# Side-chain fit between a nanobody and a KTSC domain

A surface that mixes hydrocarbon, aromatic rings and charged groups sets a binder two chemical tasks: to cover the nonpolar atoms closely, and to leave the polar ones with either water or a new partner. The site examined here, on a KTSC domain-containing protein from Paenibacillus, was such a surface, assembled from strands, loops and helical segments.

The target sequence was: MTIIPIISRQIAFAKFESQTGEFSVYYHTGKVENYTGFNLEDIQALWDSANRYDTLMRLTESRRLPQTTPT

The starting nanobody was: QVQLVESGGGLVQAGGSLRLSCAVSGRTSSNAIYGWFRQAPGKEREFVATIFKSRGSKLYADSVKGRFTISRDTAKNMVFLQMNSLKIEDTALYYCAVLNINYDDSSGDLSYKYYWGQGTQVTVSS

Predicted structure:
Amino acid sequence: MTIIPIISRQIAFAKFESQTGEFSVYYHTGKVENYTGFNLEDIQALWDSANRYDTLMRLTESRRLPQTTPT
Amino acid sequence: QVQLVESGGGLVQAGGSLRLSCAVSGRTSSNAIYGWFRQAPGKEREFVATIFKSRGSKLYADSVKGRFTISRDTAKNMVFLQMNSLKIEDTALYYCAVLNINYDDSSGDLSYKYYWGQGTQVTVSS
Repeated sequence: MTIIPIISRQIAFAKFESQTGEFSVYYHTGKVENYTGFNLEDIQALWDSANRYDTLMRLTESRRLPQTTPT
Repeated sequence: QVQLVESGGGLVQAGGSLRLSCAVSGRTSSNAIYGWFRQAPGKEREFVATIFKSRGSKLYADSVKGRFTISRDTAKNMVFLQMNSLKIEDTALYYCAVLNINYDDSSGDLSYKYYWGQGTQVTVSS
């Protein structure tokens, strides 16, 4: 398990579980968004990014899946 | 319990410099994130800079990149914000903060909490 500081207006940090490829985004509001299919290369890119919020948005955009029960 | 005490605020002319200090007392986790936030009158509090305890990596808001530097003295448990080339829009109440992040292996829960200082006023005049 790895914690990645994001620290933007909306997002506090992310969590990555390398064993499962699960990636969770923790918002200042308490909202949590979960993604799958992340790998260590993605985490390294995020970590090295000059703008982690922008990089996070690009990485998660390609992994957004249709919600079965959107609200 | 984590306690934070800021100092170093004041009145400065545009183009000038200030250094803010934050004394941190109490225990923080290995995943703690230290930071500076600010709030101008009539605006929401905004992120300024952070430094990650475990790696020492730093993040800055776009509005302060190249002008502000966050640093930490681990021996003294202090966090600093060096502010250069100050602008009128940098006027705000500046808060030191710690985001303490704990993982509970027994429950699988991840908990996190912000701790805040009282703030130190920075006023930039033309």

Every verdict on binding came from a prediction about the interface, and the structures too were computed rather than measured. Each step made one swap in the binder and was compared with the best design so far. Residues were numbered sequentially along each chain, not by an antibody scheme.

## 1. Y to W at position 114

The first swap replaced Y114, in the binder's CDR3 loop, with tryptophan. The starting design could not be placed reliably on the target, so the tyrosine had no assignable contacts.

The swap was predicted to be helpful, and the variant became the best design so far. W114 lay against target H28. Its larger ring system probably offered the histidine a broader face and helped the binder settle into one orientation.

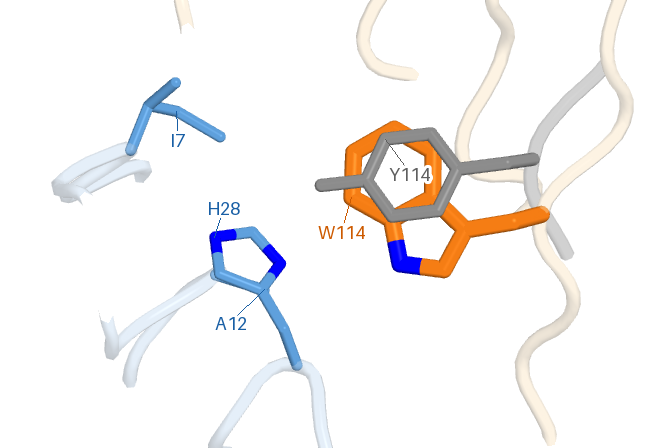
Y to W at position 114 is shown near target I7, A12 and H28, with the old side chain gray, the new one orange and target residues blue. Each close-up shows one of several predicted models, with close polar atoms joined by dashes; some don't hold up in repeat predictions, and the text doesn't count them.

## 2. L to F at position 59

Binder L59, in CDR2, rested against target P5, I7 and R52. It was exchanged for phenylalanine, which is also hydrophobic but larger and flatter.

This was predicted to be very harmful, and leucine stayed. The variant had no dependable position on the target, which suggested that a rigid ring fitted poorly among those residues.

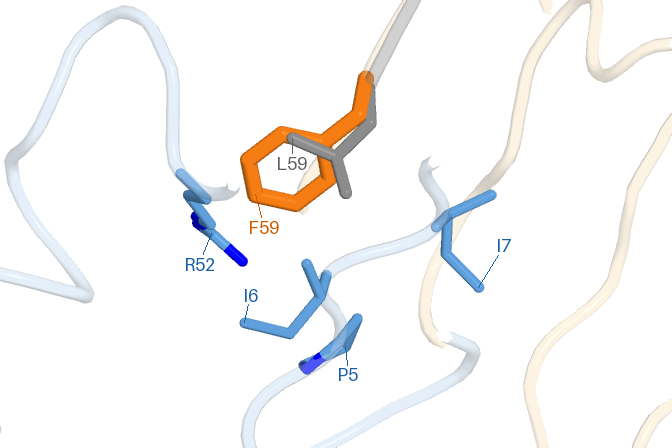
L to F at position 59 is overlaid on the earlier pose, beside target P5, I6, I7 and R52.

## 3. L to V at position 59

The same leucine, with its contacts to target P5, I7 and R52, was next shortened to valine.

Predicted to be harmful, though less so than phenylalanine, the swap was dropped. Again no reliable complex emerged. Valine may have been too short to span the patch, and together the two variants implied that size and shape mattered here beyond hydrophobicity.

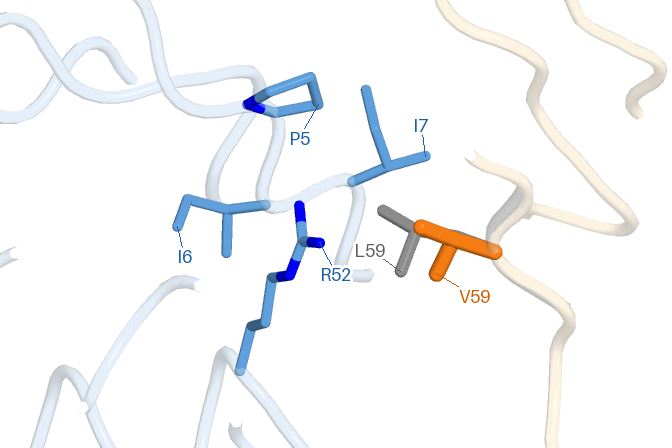
L to V at position 59 is overlaid on the earlier pose, with target P5, I6, I7 and R52.

## 4. L to F at position 110

In CDR3, binder L110 nestled against target F13, K15 and Y26. Phenylalanine took its place.

The prediction marked this swap as strongly harmful, so it was discarded. The binder's placement became uncertain. Although aromatic neighbours can favor another ring, the space between these seemed better shaped for a branched aliphatic chain.

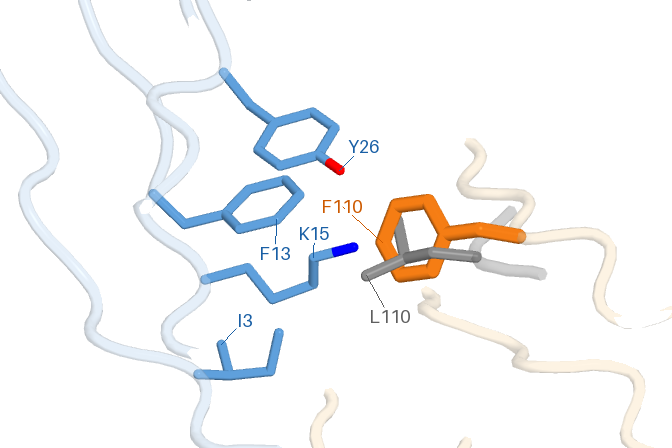
L to F at position 110 is superimposed on the earlier pose, among target I3, F13, K15 and Y26.

## 5. R to I at position 55

Binder R55, in CDR2, leaned on target W47. The swap to isoleucine replaced a long, charged side chain with a compact nonpolar one.

Isoleucine was predicted to be very harmful and was not kept. No clear binding mode remained. The position may have needed a polar group, or the loop may have tolerated branching next to its backbone poorly.

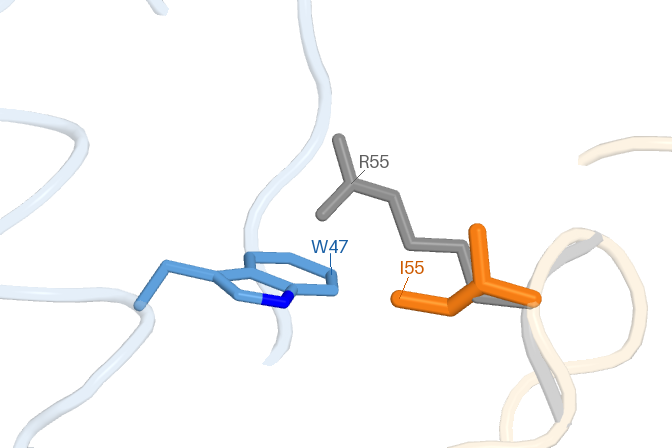
R to I at position 55 is superimposed on the earlier pose, next to target W47.

## 6. Y to D at position 103

Binder Y103, in CDR3, touched target M1 at the start of the chain. It was changed to the smaller, negatively charged aspartate.

The change was predicted to be harmless but brought no advantage, so tyrosine was retained. D103 still touched M1, and binder L110 now reached that residue too. The ring at position 103 was apparently dispensable.

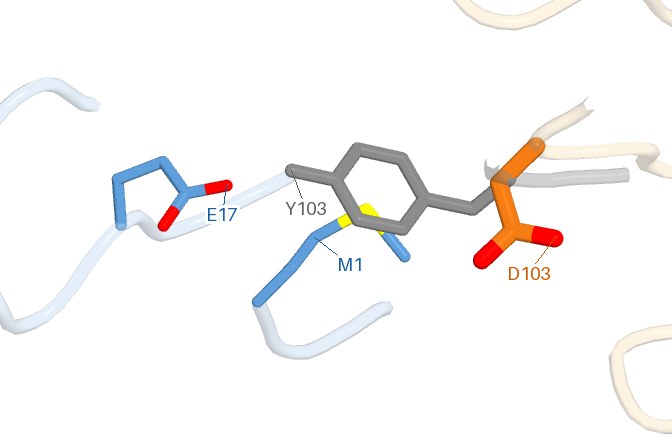
Y to D at position 103 is shown with target M1 and E17.

## 7. T to L at position 50

Binder T50, in CDR2, sat against target I7. Swapping it for leucine removed a hydroxyl group and added hydrocarbon bulk.

The predicted effect was severely harmful, and threonine remained. The variant could not be positioned with confidence. Crowding near I7 was a plausible cause, although this swap could not separate added bulk from the loss of the hydroxyl.

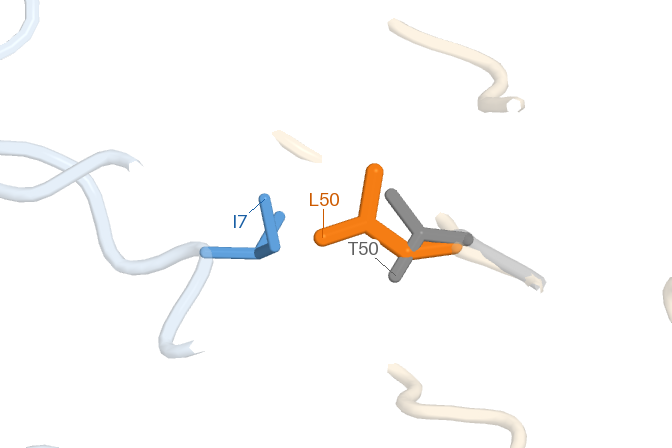
T to L at position 50 is laid over the earlier pose, beside target I7.

## 8. F to W at position 52

The ring of binder F52, in CDR2, met target I3, P5 and W47. This step enlarged it to tryptophan.

The swap was predicted to be harmful and was set aside. It left no trustworthy arrangement of the two proteins. Phenylalanine may already have filled this nonpolar recess, leaving little room for a fused ring.

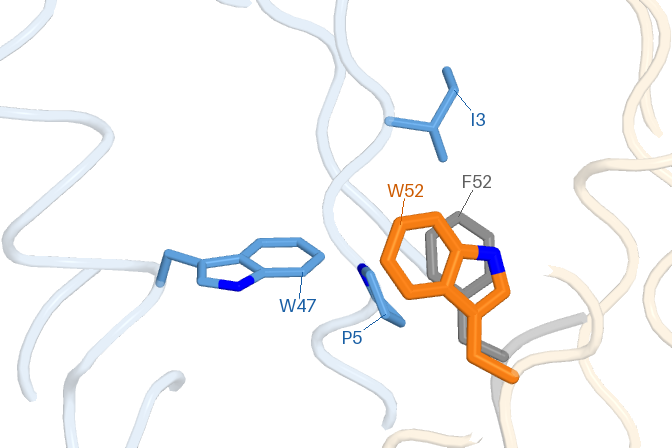
F to W at position 52 is shown among target I3, P5 and W47.

## 9. R to N at position 55

Binder R55, still in contact with target W47, was this time replaced by asparagine, which is short, polar and uncharged.

Asparagine was predicted to be helpful, and it joined W114 in the best design so far. N55 only grazed W47, but nearby binder S57 gained a hydrogen bond to target R52. The benefit may therefore have been indirect: removing a positive charge could have eased the loop's approach to R52. Isoleucine had also removed that charge, so asparagine's polarity or backbone preferences probably mattered as well.

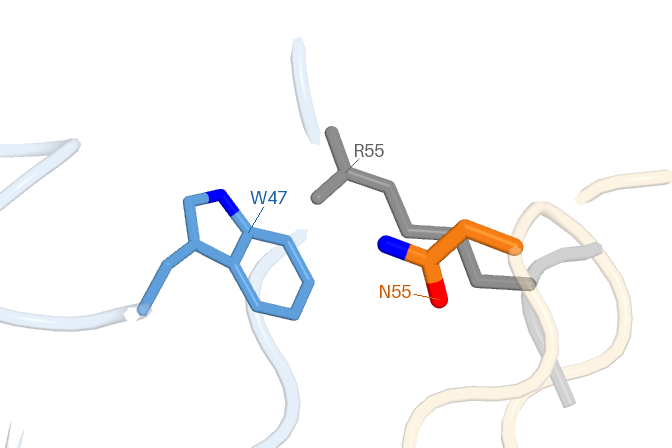
R to N at position 55 is shown beside target W47.

## 10. Y to G at position 112

Binder Y112, in CDR3, lay against the rings of target F13 and Y26. A swap to glycine removed the side chain entirely.

This was predicted to be highly harmful, and it was not carried forward. The binder no longer had a well-defined placement. Glycine probably left a gap in the aromatic cluster and may also have loosened the loop.

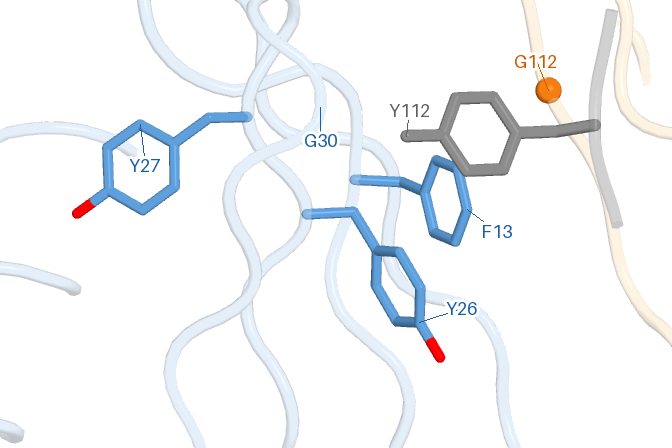
Y to G at position 112 is shown with target F13, Y26, Y27 and G30.

## 11. Y to I at position 112

Isoleucine was then tried in place of the same tyrosine, offering target F13 and Y26 an aliphatic partner.

It too was predicted to be very harmful, leaving the best design so far unchanged. No convincing complex formed in the model. Hydrophobic bulk alone seemed unable to replace the reach and flat face of a ring.

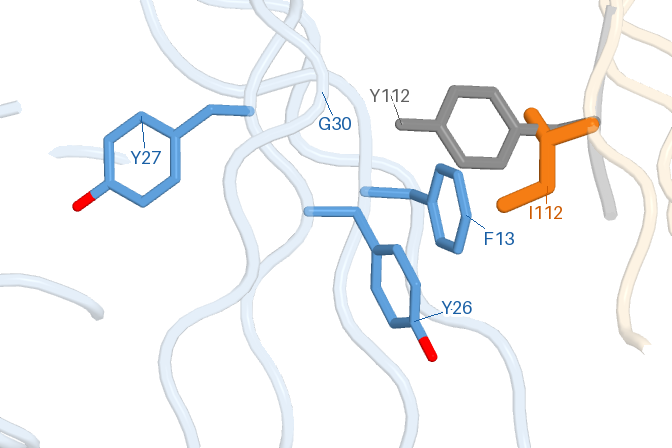
Y to I at position 112 is laid over the earlier pose, near target F13, Y26, Y27 and G30.

## 12. L to Y at position 110

Binder L110, in contact with target F13, K15 and Y26, was swapped for tyrosine, whose ring carries a hydrogen-bonding hydroxyl.

A strongly harmful effect was predicted, and leucine was kept. As with phenylalanine in step 4, the binding geometry became unreliable. The shared result pointed to the bulk or rigidity of the ring as the likely difficulty.

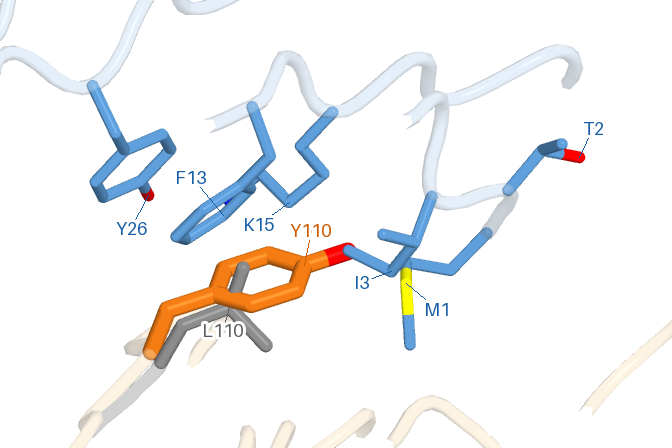
L to Y at position 110 is overlaid on the earlier pose, with target residues including I3, F13, K15 and Y26.

## 13. N to D at position 55

Binder N55 made only glancing contact with target W47. Changing it to aspartate preserved its approximate shape while adding a negative charge.

The swap was predicted to be harmful, so asparagine stayed. D55 had no persistent contact with the target, and binder S57 lost both its contact with W47 and its hydrogen bond to target R52. Aspartate's stronger demand for water may have shifted the loop. Of the residues tried here, the neutral polar one fared best.

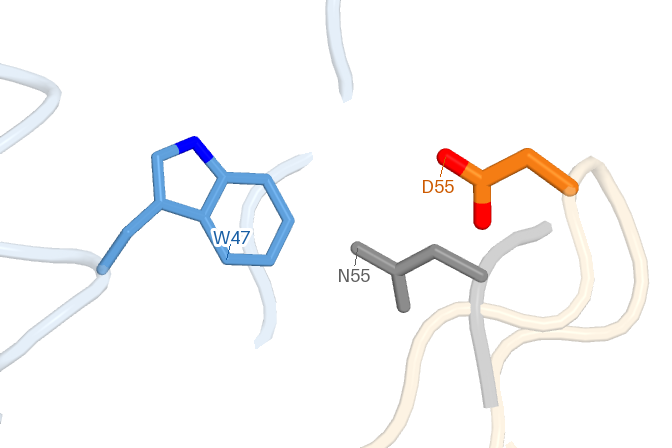
N to D at position 55 is shown next to target W47.

## 14. Y to F at position 112

Binder Y112, still against target F13 and Y26, was changed to phenylalanine, removing only its hydroxyl.

This swap was predicted to be helpful and was carried forward with W114 and N55. F112 kept both aromatic partners and also reached target H28. Elsewhere, binder D109 gained a salt bridge with target K15, along with a hydrogen bond and close contact to Y26, while binder Y103 lost touch with target M1. Without a hydroxyl to accommodate, the ring probably seated more closely and let CDR3 adjust around it.

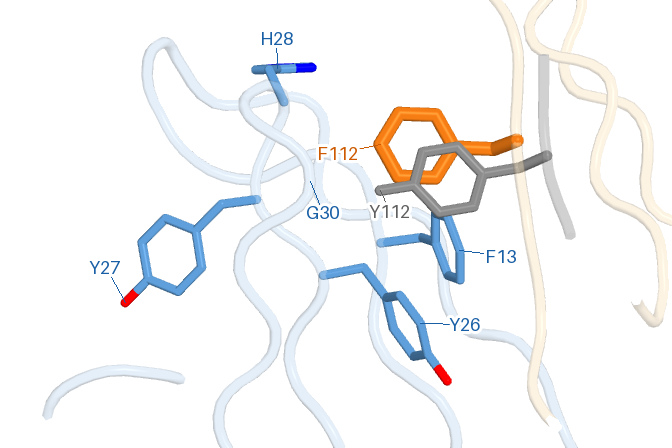
Y to F at position 112 is shown with target F13, Y26, Y27, H28 and G30.

## 15. Y to F at position 34

The same chemical change was made at binder Y34, a CDR1 residue with no consistent target contact.

Here it was predicted to be harmless, with no real gain, and it was not adopted. F34 likewise formed no lasting contact. The hydroxyl presumably mattered little because it did not engage the target.

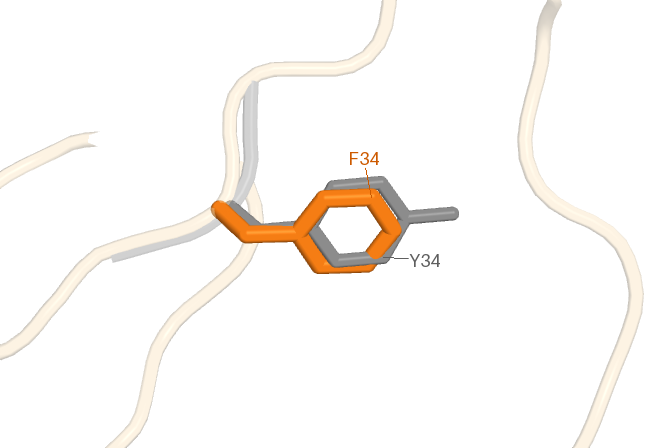
Y to F at position 34 is shown, with no target residue close enough to draw.

## 16. D to I at position 109

Binder D109, in CDR3, formed a salt bridge with target K15 and was hydrogen-bonded to and resting on target Y26. It was replaced with isoleucine.

The replacement was predicted to be very harmful and was rejected. The model no longer settled on a credible complex. Isoleucine can supply neither a charge nor a side-chain hydrogen bond, so it probably left the polar groups of K15 and Y26 without their partner.

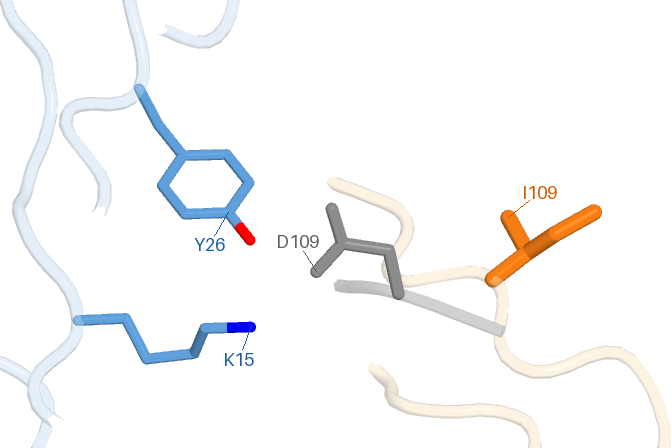
D to I at position 109 is superimposed on the earlier pose, beside target K15 and Y26.

## 17. D to Y at position 105

Binder D105, another CDR3 aspartate, had no stable contact with the target. It was swapped for tyrosine.

Predicted to be harmless but no improvement, the swap was left out. Y105 found no regular partner on the target either, which probably explained why so large a chemical change had so little effect.

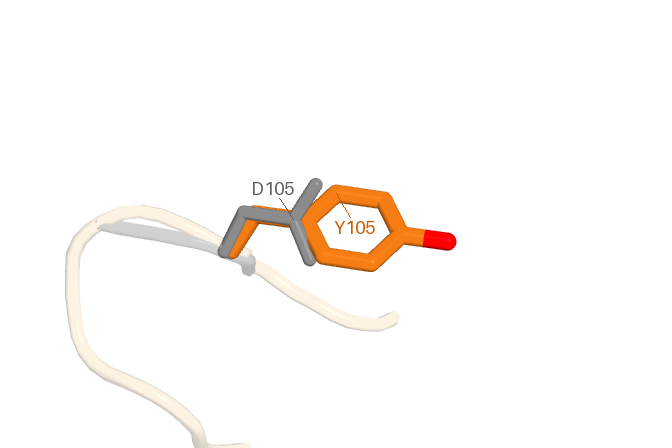
D to Y at position 105 is shown, with no target residue within drawing range.

## The resulting design and what the site favored

The best design overall combined Y to W at position 114, R to N at position 55 and Y to F at position 112. Its predicted interface was far better than that of the start, although confidence in it was only moderate.

Its sequence was: QVQLVESGGGLVQAGGSLRLSCAVSGRTSSNAIYGWFRQAPGKEREFVATIFKSNGSKLYADSVKGRFTISRDTAKNMVFLQMNSLKIEDTALYYCAVLNINYDDSSGDLSFKWYWGQGTQVTVSS

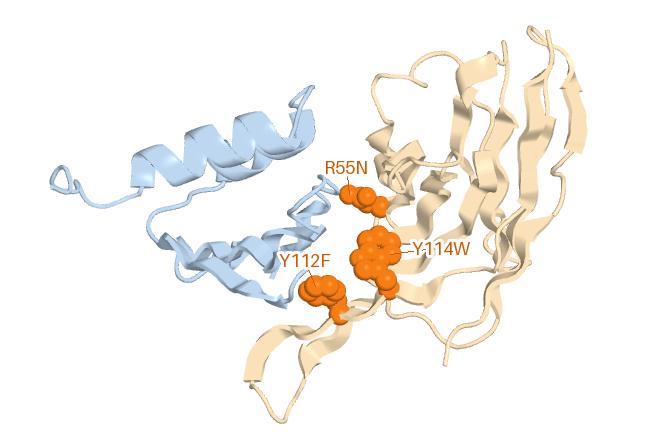
The whole final complex is shown with the target pale blue, the binder pale orange and the side chains that differ from the start as orange spheres.

The predictions favored a closely fitted nonpolar interface supported by specific polar pairs. In CDR3, they favored leucine at position 110 against target F13, K15 and Y26, a ring without a hydroxyl at 112 against F13, Y26 and H28, and tryptophan at 114, which in the final model touched target I7 and hydrogen-bonded to H28. Aspartate at 109 suited the polar groups of K15 and Y26.

In CDR2, the predictions favored threonine at 50, phenylalanine at 52 and leucine at 59 over the target patch formed by I3, P5, I7 and W47. A small, neutral polar residue at 55 accompanied the hydrogen bond from binder S57 to target R52. Binder N31, I33, F47, L99 and I101 added packing, and binder E44 formed a salt bridge with target R9, but none of these was varied.

The swaps to avoid, on these predictions, were those that enlarged positions 50, 52, 59 or 110, shortened 59, removed the ring at 112, placed isoleucine or aspartate at 55, or traded the carboxylate at 109 for hydrocarbon. Positions 34, 103 and 105 each tolerated the one swap tried and appeared to offer the most freedom.